The target is a four helix bundle protein from a Candidatus Woesearchaeota archaeon: MSRNYKNMEIFKLSYELSLEISRLLDRFPEKEKDNIISQMRRAATSIPLNIAEGSVKKSPREFLNFLSYAYGSAKEIDVLLSMSKDLNYITKGEYKLLFGKLDKLMAKLFGFMENIESRFEIKKKFFTKFRNEEK

The starting binder is a nanobody: QVKLQQSGGGLVQPGGSLRLSCAASESISSLSFMGWYRQAPGNQRELVATISSGGYAFYADSVKGRFTISRDNAKNTVYLQMNNLEPGDTAVYYCNLTRFTLSGYITRYWGQGTQVTVSS

Computed backbone of the complex, before any changes:
Amino acid sequence: MSRNYKNMEIFKLSYELSLEISRLLDRFPEKEKDNIISQMRRAATSIPLNIAEGSVKKSPREFLNFLSYAYGSAKEIDVLLSMSKDLNYITKGEYKLLFGKLDKLMAKLFGFMENIESRFEIKKKFFTKFRNEEK
Amino acid sequence: QVKLQQSGGGLVQPGGSLRLSCAASESISSLSFMGWYRQAPGNQRELVATISSGGYAFYADSVKGRFTISRDNAKNTVYLQMNNLEPGDTAVYYCNLTRFTLSGYITRYWGQGTQVTVSS
């Protein structure tokens, strides 16, 4: 059984995205050093780090917990990229490209978490339900 | 509270096609996934397909190449085109909306369910 996170598509995608974001941030204005730059850099690196940390856990539930942290960091990047576009720190074209990569990562991360939950019979709690009438 | 209204489904012969629709009562935000799960008698509900807010689709291996998920943002509706149906696709199909809140919690909403039956 492979436990090498470096072979996981979600790790590879998040790692490459974090590098692209890091290079992008070099062009941001100095006034954002302790704000958008700092926050986006932290959020971007947190994604591959949490995937890696979770992948070495024995418990599927612990793995899911770390993947949920990675997902939360991806949501932070979603917001910060939108702000960066609205403040004209990046072009609309740059935003579209990076959002597309983020959207793909988030979708694959969601699917990966669903697969873990179903495969290891974790029947409740990670995906909290708020009921529509279904029975 | 979001309500999901499903339509479509029914009885079809093997090799046939059906199209499912699911309309959400609210605008589909950038922080959500819509999609389809199915449940056959005696089985757990399983993922069939999802589509992200940005339009990225994900499919279960068992339906790749046969099913296509799409969305119409103006109508807050997602569609599942099911081609080349097989008896193993027989199940109740549930539309799903999954939201990730800014607080980090996940909420899920389900449609009422639509029976799809594939038999000769």

The site lies mostly along the target's helices. Target Y71, A107 and F110 form a largely nonpolar patch, bordered by charged K75, D103, K104, K108 and E114, with F127 on a nearby loop. At the start, binder F33, T98 and F100 cover the patch, CDR2 hydrogen-bonds to target D103, and binder Y37 and R108 hold target E114.

All structures and outcomes here come from a predictive model rather than from measurement, so real binding may differ. Residues are numbered sequentially along each chain, not by an antibody scheme, and every substitution is in the binder.

## Variant 1: Y56F, T98V, I106A

Combining Y56F in CDR2 with T98V and I106A in CDR3 leaves predicted affinity about the same. Without its hydroxyl, residue 56 loses a hydrogen bond to target K108 and rests against target D103 and K104. V98 still meets target F110, and A106 still meets target F127. The nanobody shifts, gaining a backbone hydrogen bond from A57 to target K108 while L31 leaves target K75, so gains and losses may cancel. The starting design remains the running best.

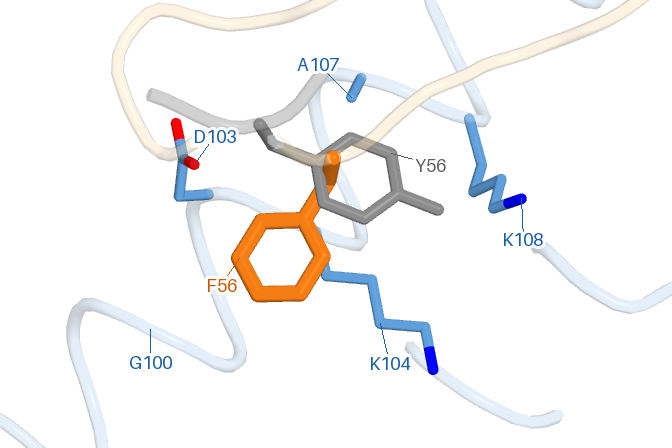
Y56F, with the old side chain in gray, the new one in orange, and target residues including D103, K104 and K108 in blue. These views use one predicted model apiece and draw its polar contacts as dashes; the discussion ignores those that don't recur across predictions.

## Variant 2: G54K

G54K, in CDR2, is disfavored by the calculation. The glycine's backbone hydrogen-bonds to target D103, whereas with lysine the model cannot place the nanobody reliably. A positive charge near an aspartate sounds attractive, but this turn may have no room for a side chain.

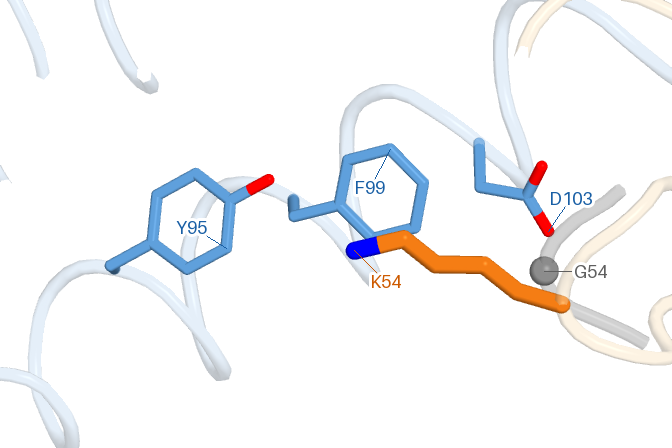
G54K laid onto the earlier design's pose, beside target Y95, F99 and D103.

## Variant 3: T101S

T101S, in CDR3, makes no appreciable difference to the score and is not kept. Neither threonine nor serine holds a lasting contact with the target, so the lost methyl group probably has little to do there.

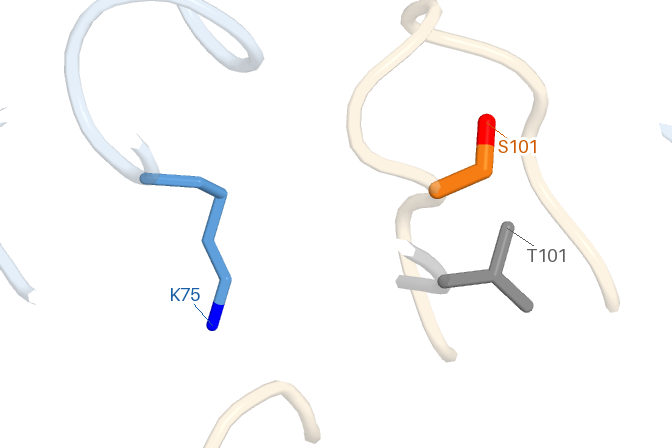
T101S shown with target K75.

## Variant 4: F33R

With F33R in CDR1, the nanobody is less likely to bind, by the model. The phenylalanine lies against target Y71, A107 and F110, and the arginine version has no dependable binding arrangement. The cost of burying a charge on this nonpolar patch is a likely cause.

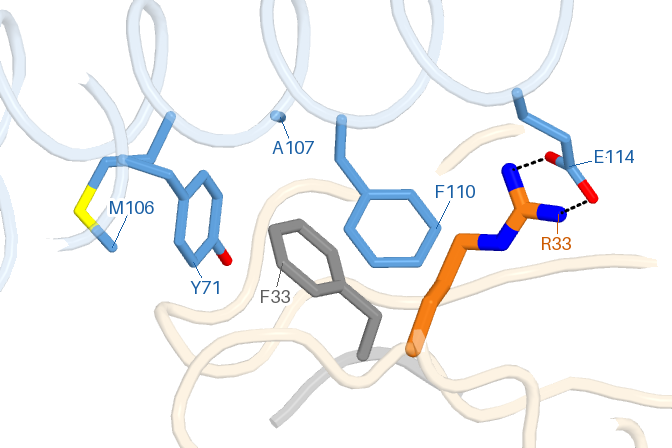
F33R among target Y71, M106, A107, F110 and E114.

## Variant 5: G54V

G54V, in CDR2, is inferior by the score. The complex becomes uncertain, leaving no trustworthy view of the backbone bond to target D103. Valine is uncharged yet fares like lysine, which points toward crowding or a backbone shape that suits glycine.

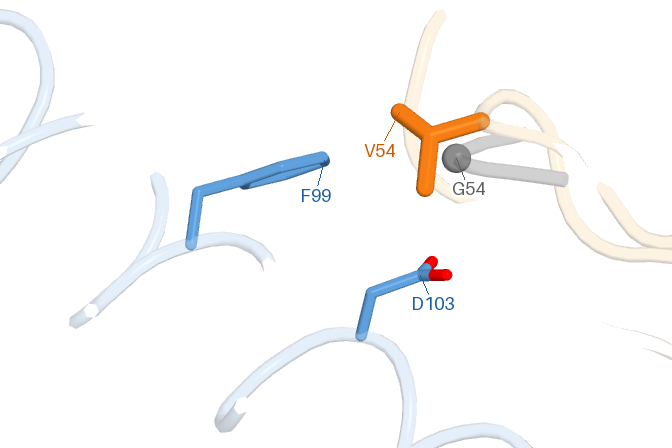
G54V overlaid on the earlier design's pose, near target F99 and D103.

## Variant 6: S29P, Y56F, I106A

When S29P in CDR1 joins Y56F and I106A, predicted affinity rises, and this becomes the running best. Residue 29 has no stable target contact before or after. F56 again trades the bond to target K108 for packing against target D103 and K104, and A106 stays on target F127. Binder L31 gains a contact with target F99.

Proline may steady CDR1 in a useful shape. However, this design differs from variant 1 at both 29 and 98, so proline's contribution is not isolated.

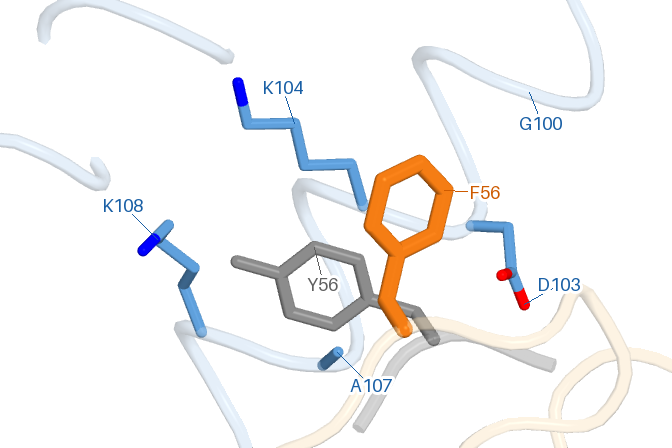
Y56F alongside target D103, K104, A107 and K108.

## Variant 7: F33L, F100Y

Pairing F33L in CDR1 with F100Y in CDR3 is strongly disfavored by the calculation. In the running best, both rings touch target Y71 and F110, with F33 also reaching target M106 and A107, and F100 reaching target F127. The variant has no convincing docked position. A hydroxyl forced into nonpolar surroundings could be responsible, as could leucine's different shape.

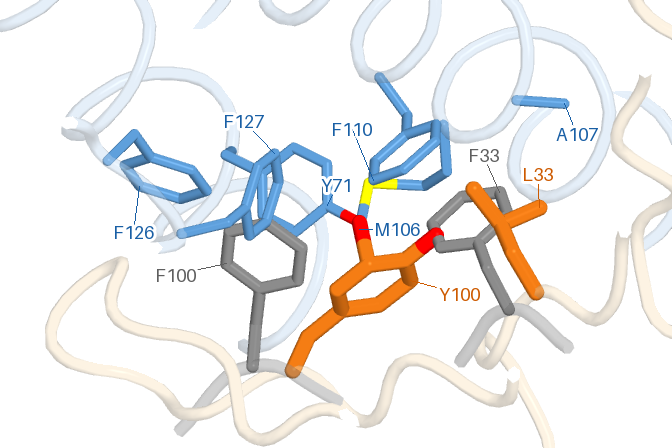
F100Y and F33L with target Y71, M106, F110 and F127.

## Variant 8: F33W, F58S

With F33W in CDR1 and F58S in CDR2, predicted affinity falls. Tryptophan keeps target A107 and F110 but, despite its size, loses target Y71 and M106. Serine gives up the contact F58 makes with target G111, and binder L102 leaves target K75. Poorer packing is a plausible explanation, and either substitution could contribute.

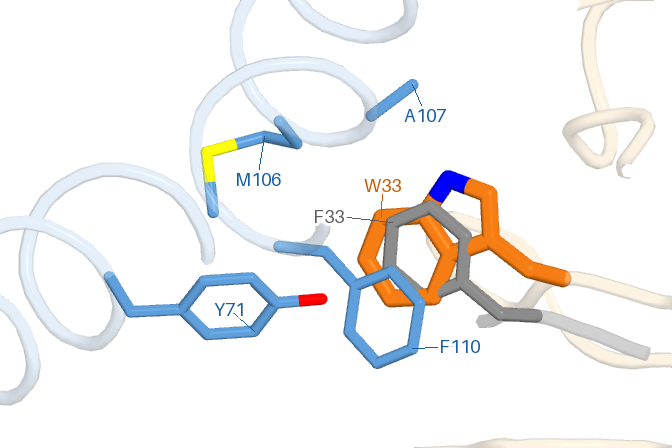
F33W facing target Y71, M106, A107 and F110.

## Variant 9: F56N, F100M, R108E

F56N in CDR2, together with F100M and R108E in CDR3, is inferior by the score. N56 hydrogen-bonds to target D103, while M100 keeps target Y71 and F127 but loses F110. Reversing the charge at binder 108 breaks its salt bridge to target E114, and the glutamate pairs with target K129 and R131 instead.

The nanobody shifts, and CDR1 loses its hydrogen bond to target D78 and the packing of L31 against target K75 and F99. The new polar contacts apparently do not repay these losses.

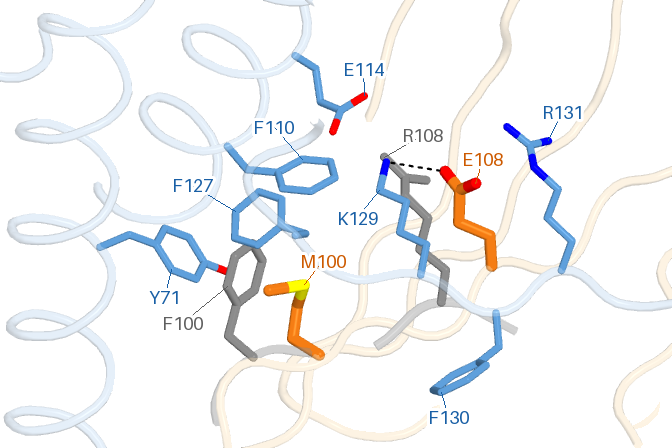
R108E and F100M with target Y71, F110, E114, K129 and R131.

## Variant 10: S30V, F33E, T107H

S30V and F33E in CDR1, plus T107H in CDR3, make the nanobody much less likely to bind, by the model. No reliable complex emerges. Valine cannot make the side-chain hydrogen bond that S30 offers target D78, and glutamate would put a charge on the nonpolar patch. T107 has no regular target contact to lose, making the CDR1 changes the likelier causes.

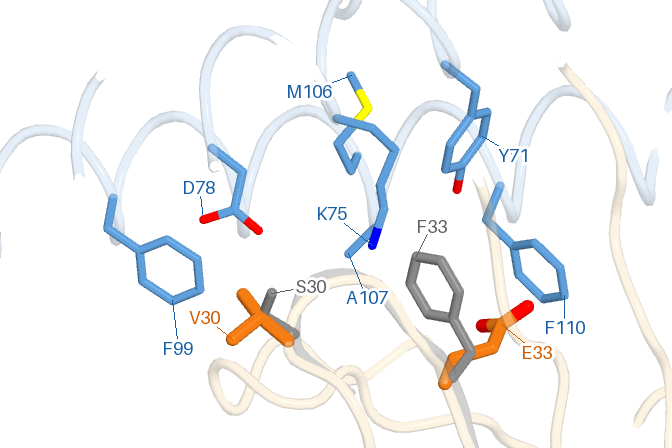
F33E and S30V laid onto the earlier design's pose, with target Y71, K75, D78 and F110.

## Variant 11: S53R, F58Y, T107N

The combination of S53R and F58Y in CDR2 with T107N in CDR3 is disfavored by the calculation. S53 grazes target F99 and D103, but arginine finds no stable partner. Y58 stays against target G111, and residue 107 remains uninvolved. Binder S30 loses its bond to target D78, and L31 loses target F99 and L102, so the bulky arginine may be disturbing neighboring CDR1.

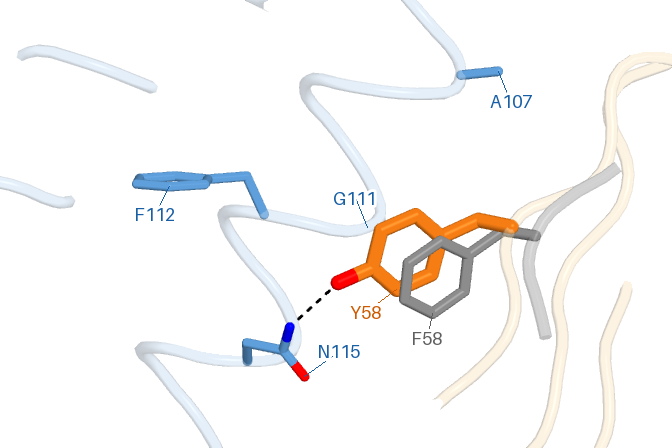
F58Y near target A107, G111, F112 and N115.

## Variant 12: G54Y

With G54Y in CDR2, predicted affinity drops. In place of a glycine bonded through its backbone to target D103, the model offers only an uncertain arrangement. Charged, branched and aromatic replacements have now all fared worse, suggesting that the turn depends on glycine's small size or flexibility.

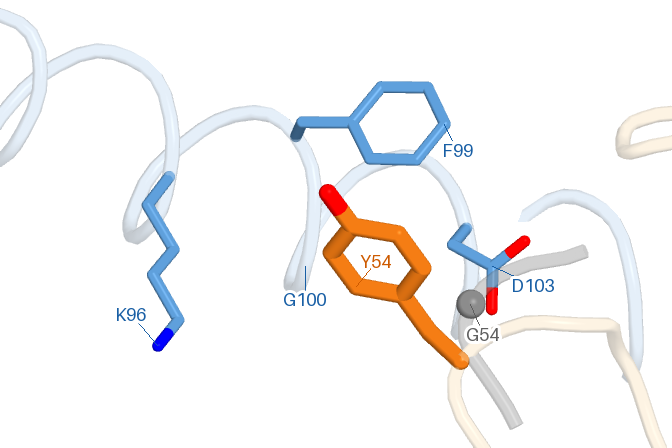
G54Y beside target K96, F99, G100 and D103.

## Variant 13: T98L, F100Y

The CDR3 pair T98L and F100Y is far inferior by the score. Both original residues press against target F110, and the altered nanobody cannot be placed with confidence. F100Y also appears in the large decline of variant 7, which casts suspicion on its hydroxyl, though neither variant tests it alone.

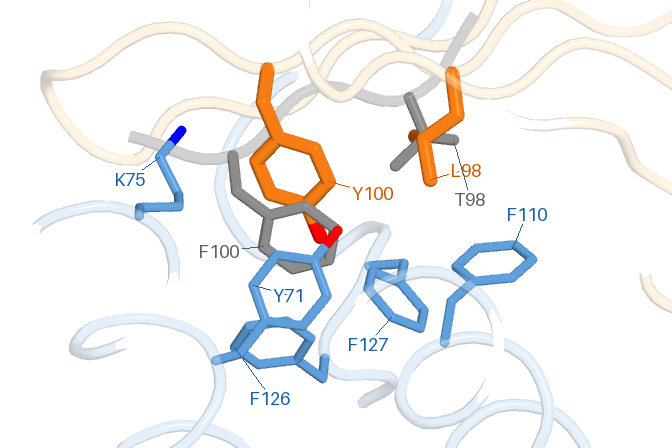
F100Y and T98L with target Y71, K75, F110 and F127.

## Variant 14: L102D

L102D, in CDR3, leaves predicted affinity essentially level and is not carried forward. Leucine lies against target K75, while aspartate only brushes it. No salt bridge appears, a reminder that nearby opposite charges do not necessarily pair.

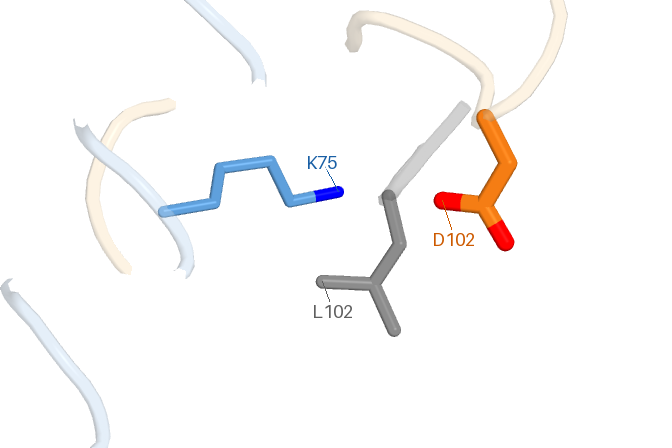
L102D and target K75, with the old binder laid onto the new pose.

## Variant 15: F58Y, T101D

F58Y in CDR2 with T101D in CDR3 is favored by the calculation and becomes the running best. The contacts do not explain why. Residue 58 loses its steady contact with target G111, residue 101 loses a faint one with target K75, and binder L31 comes away from target M106.

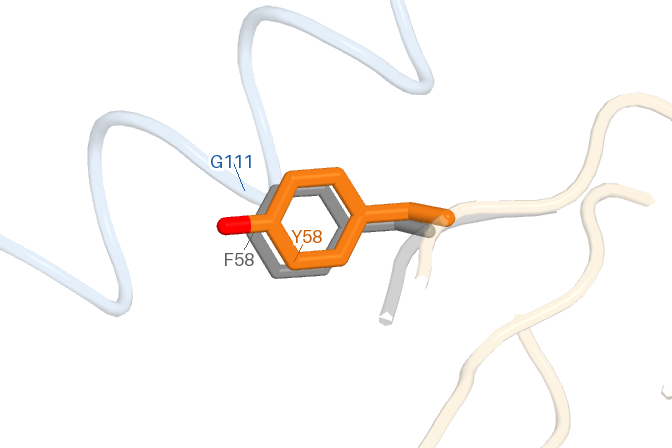
F58Y shown with target G111.

## Variant 16: A106S, R108Y

With A106S and R108Y in CDR3, the design is less likely to bind, by the model. S106 keeps its packing against target F127 and adds hydrogen bonds to the target backbone at F127, T128 and K129. Y108 replaces the salt bridge to target E114 with a neutral hydrogen bond and loses target F127. As in variant 9, giving up the arginine may cost more than the new bonds return.

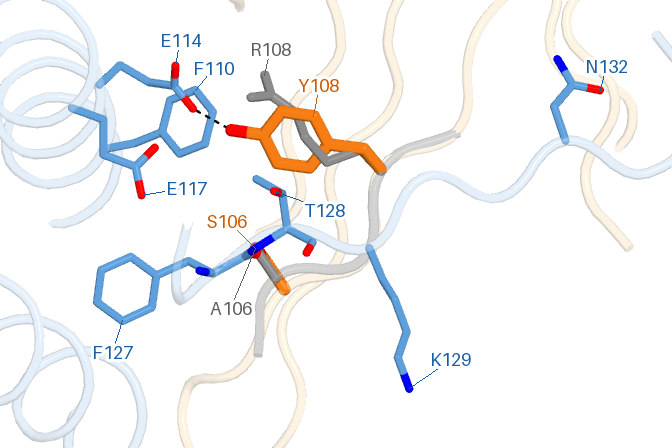
R108Y and A106S with target E114, F127, T128 and K129.

## Variant 17: R99T

R99T, in CDR3, raises predicted affinity and joins the running best. This substitution comes alone, so it earns the credit, yet neither residue makes a persistent target contact. The effect may be indirect, perhaps through the shape of the loop between binder T98 and F100.

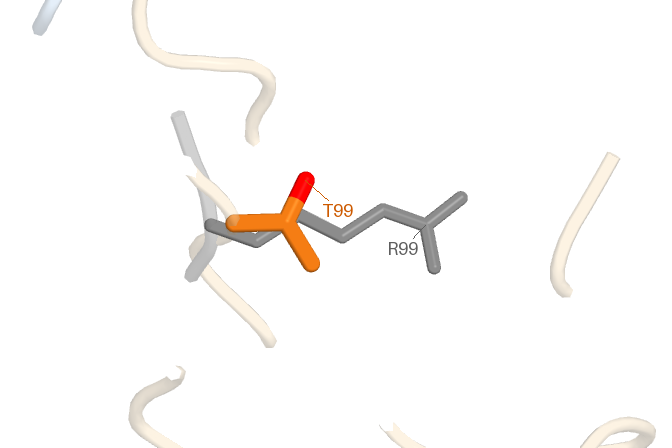
R99T, with no target residue close enough to be drawn.

## Variant 18: F33P, F56V

F33P in CDR1 with F56V in CDR2 is superior by the score, and both are kept. Of the target residues F33 touches (Y71, M106, A107 and F110), proline retains only F110. Valine keeps target A107 and gives up K104 and K108.

Elsewhere, binder L31 gains a backbone hydrogen bond to target Y71 and packs against target M106, and A106 regains target F127. The smaller residues may let neighboring parts settle closer, though their separate roles are unknown. An aromatic ring at 33 is evidently not essential in the model.

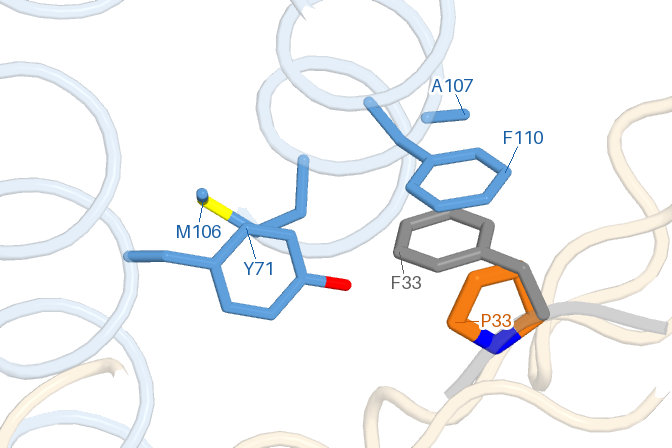
F33P with target Y71, M106, A107 and F110.

## The resulting design

Variant 18 is the overall best: QVKLQQSGGGLVQPGGSLRLSCAASESIPSLSPMGWYRQAPGNQRELVATISSGGVAYYADSVKGRFTISRDNAKNTVYLQMNNLEPGDTAVYYCNLTTFDLSGYATRYWGQGTQVTVSS

It carries S29P, F33P, Y56V, F58Y, R99T, T101D and I106A relative to the start. It is far superior to the starting design by the score, and its interface is predicted with confidence.

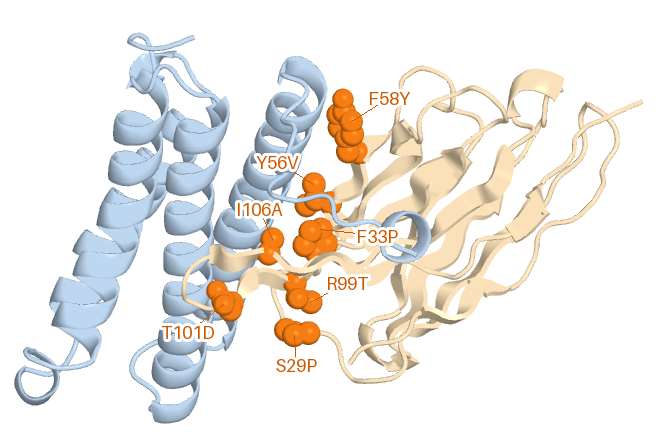
The whole final complex, with the target in pale blue, the binder in pale orange, and side chains that differ from the start as orange spheres.

## What this target wants

The predictions favor nonpolar coverage of the helical face. Binder L31 sits among target A74, K75, D78, F99, L102, D103 and M106, with its backbone bonded to target Y71. Binder P33, T98 and F100 gather on target F110, and F100 also reaches target Y71, K75 and F127. Small side chains suffice at binder 56 and 106, against target A107 and F127 respectively.

Around that core, the predictions favor keeping the polar anchors: binder S30 to target D78, S52 and the G54 backbone to target D103, and Y37 and a positively charged R108 to target E114. Positions without direct contacts deserve attention too, as threonine at binder 99 shows.

The calculation argues against replacing glycine at binder 54 or placing a charge at 33. More tentatively, since these changes come only in combinations, it disfavors tryptophan at 33, tyrosine at 100, the loss of arginine at 108, and substitutions that pull S30 and L31 away from the target.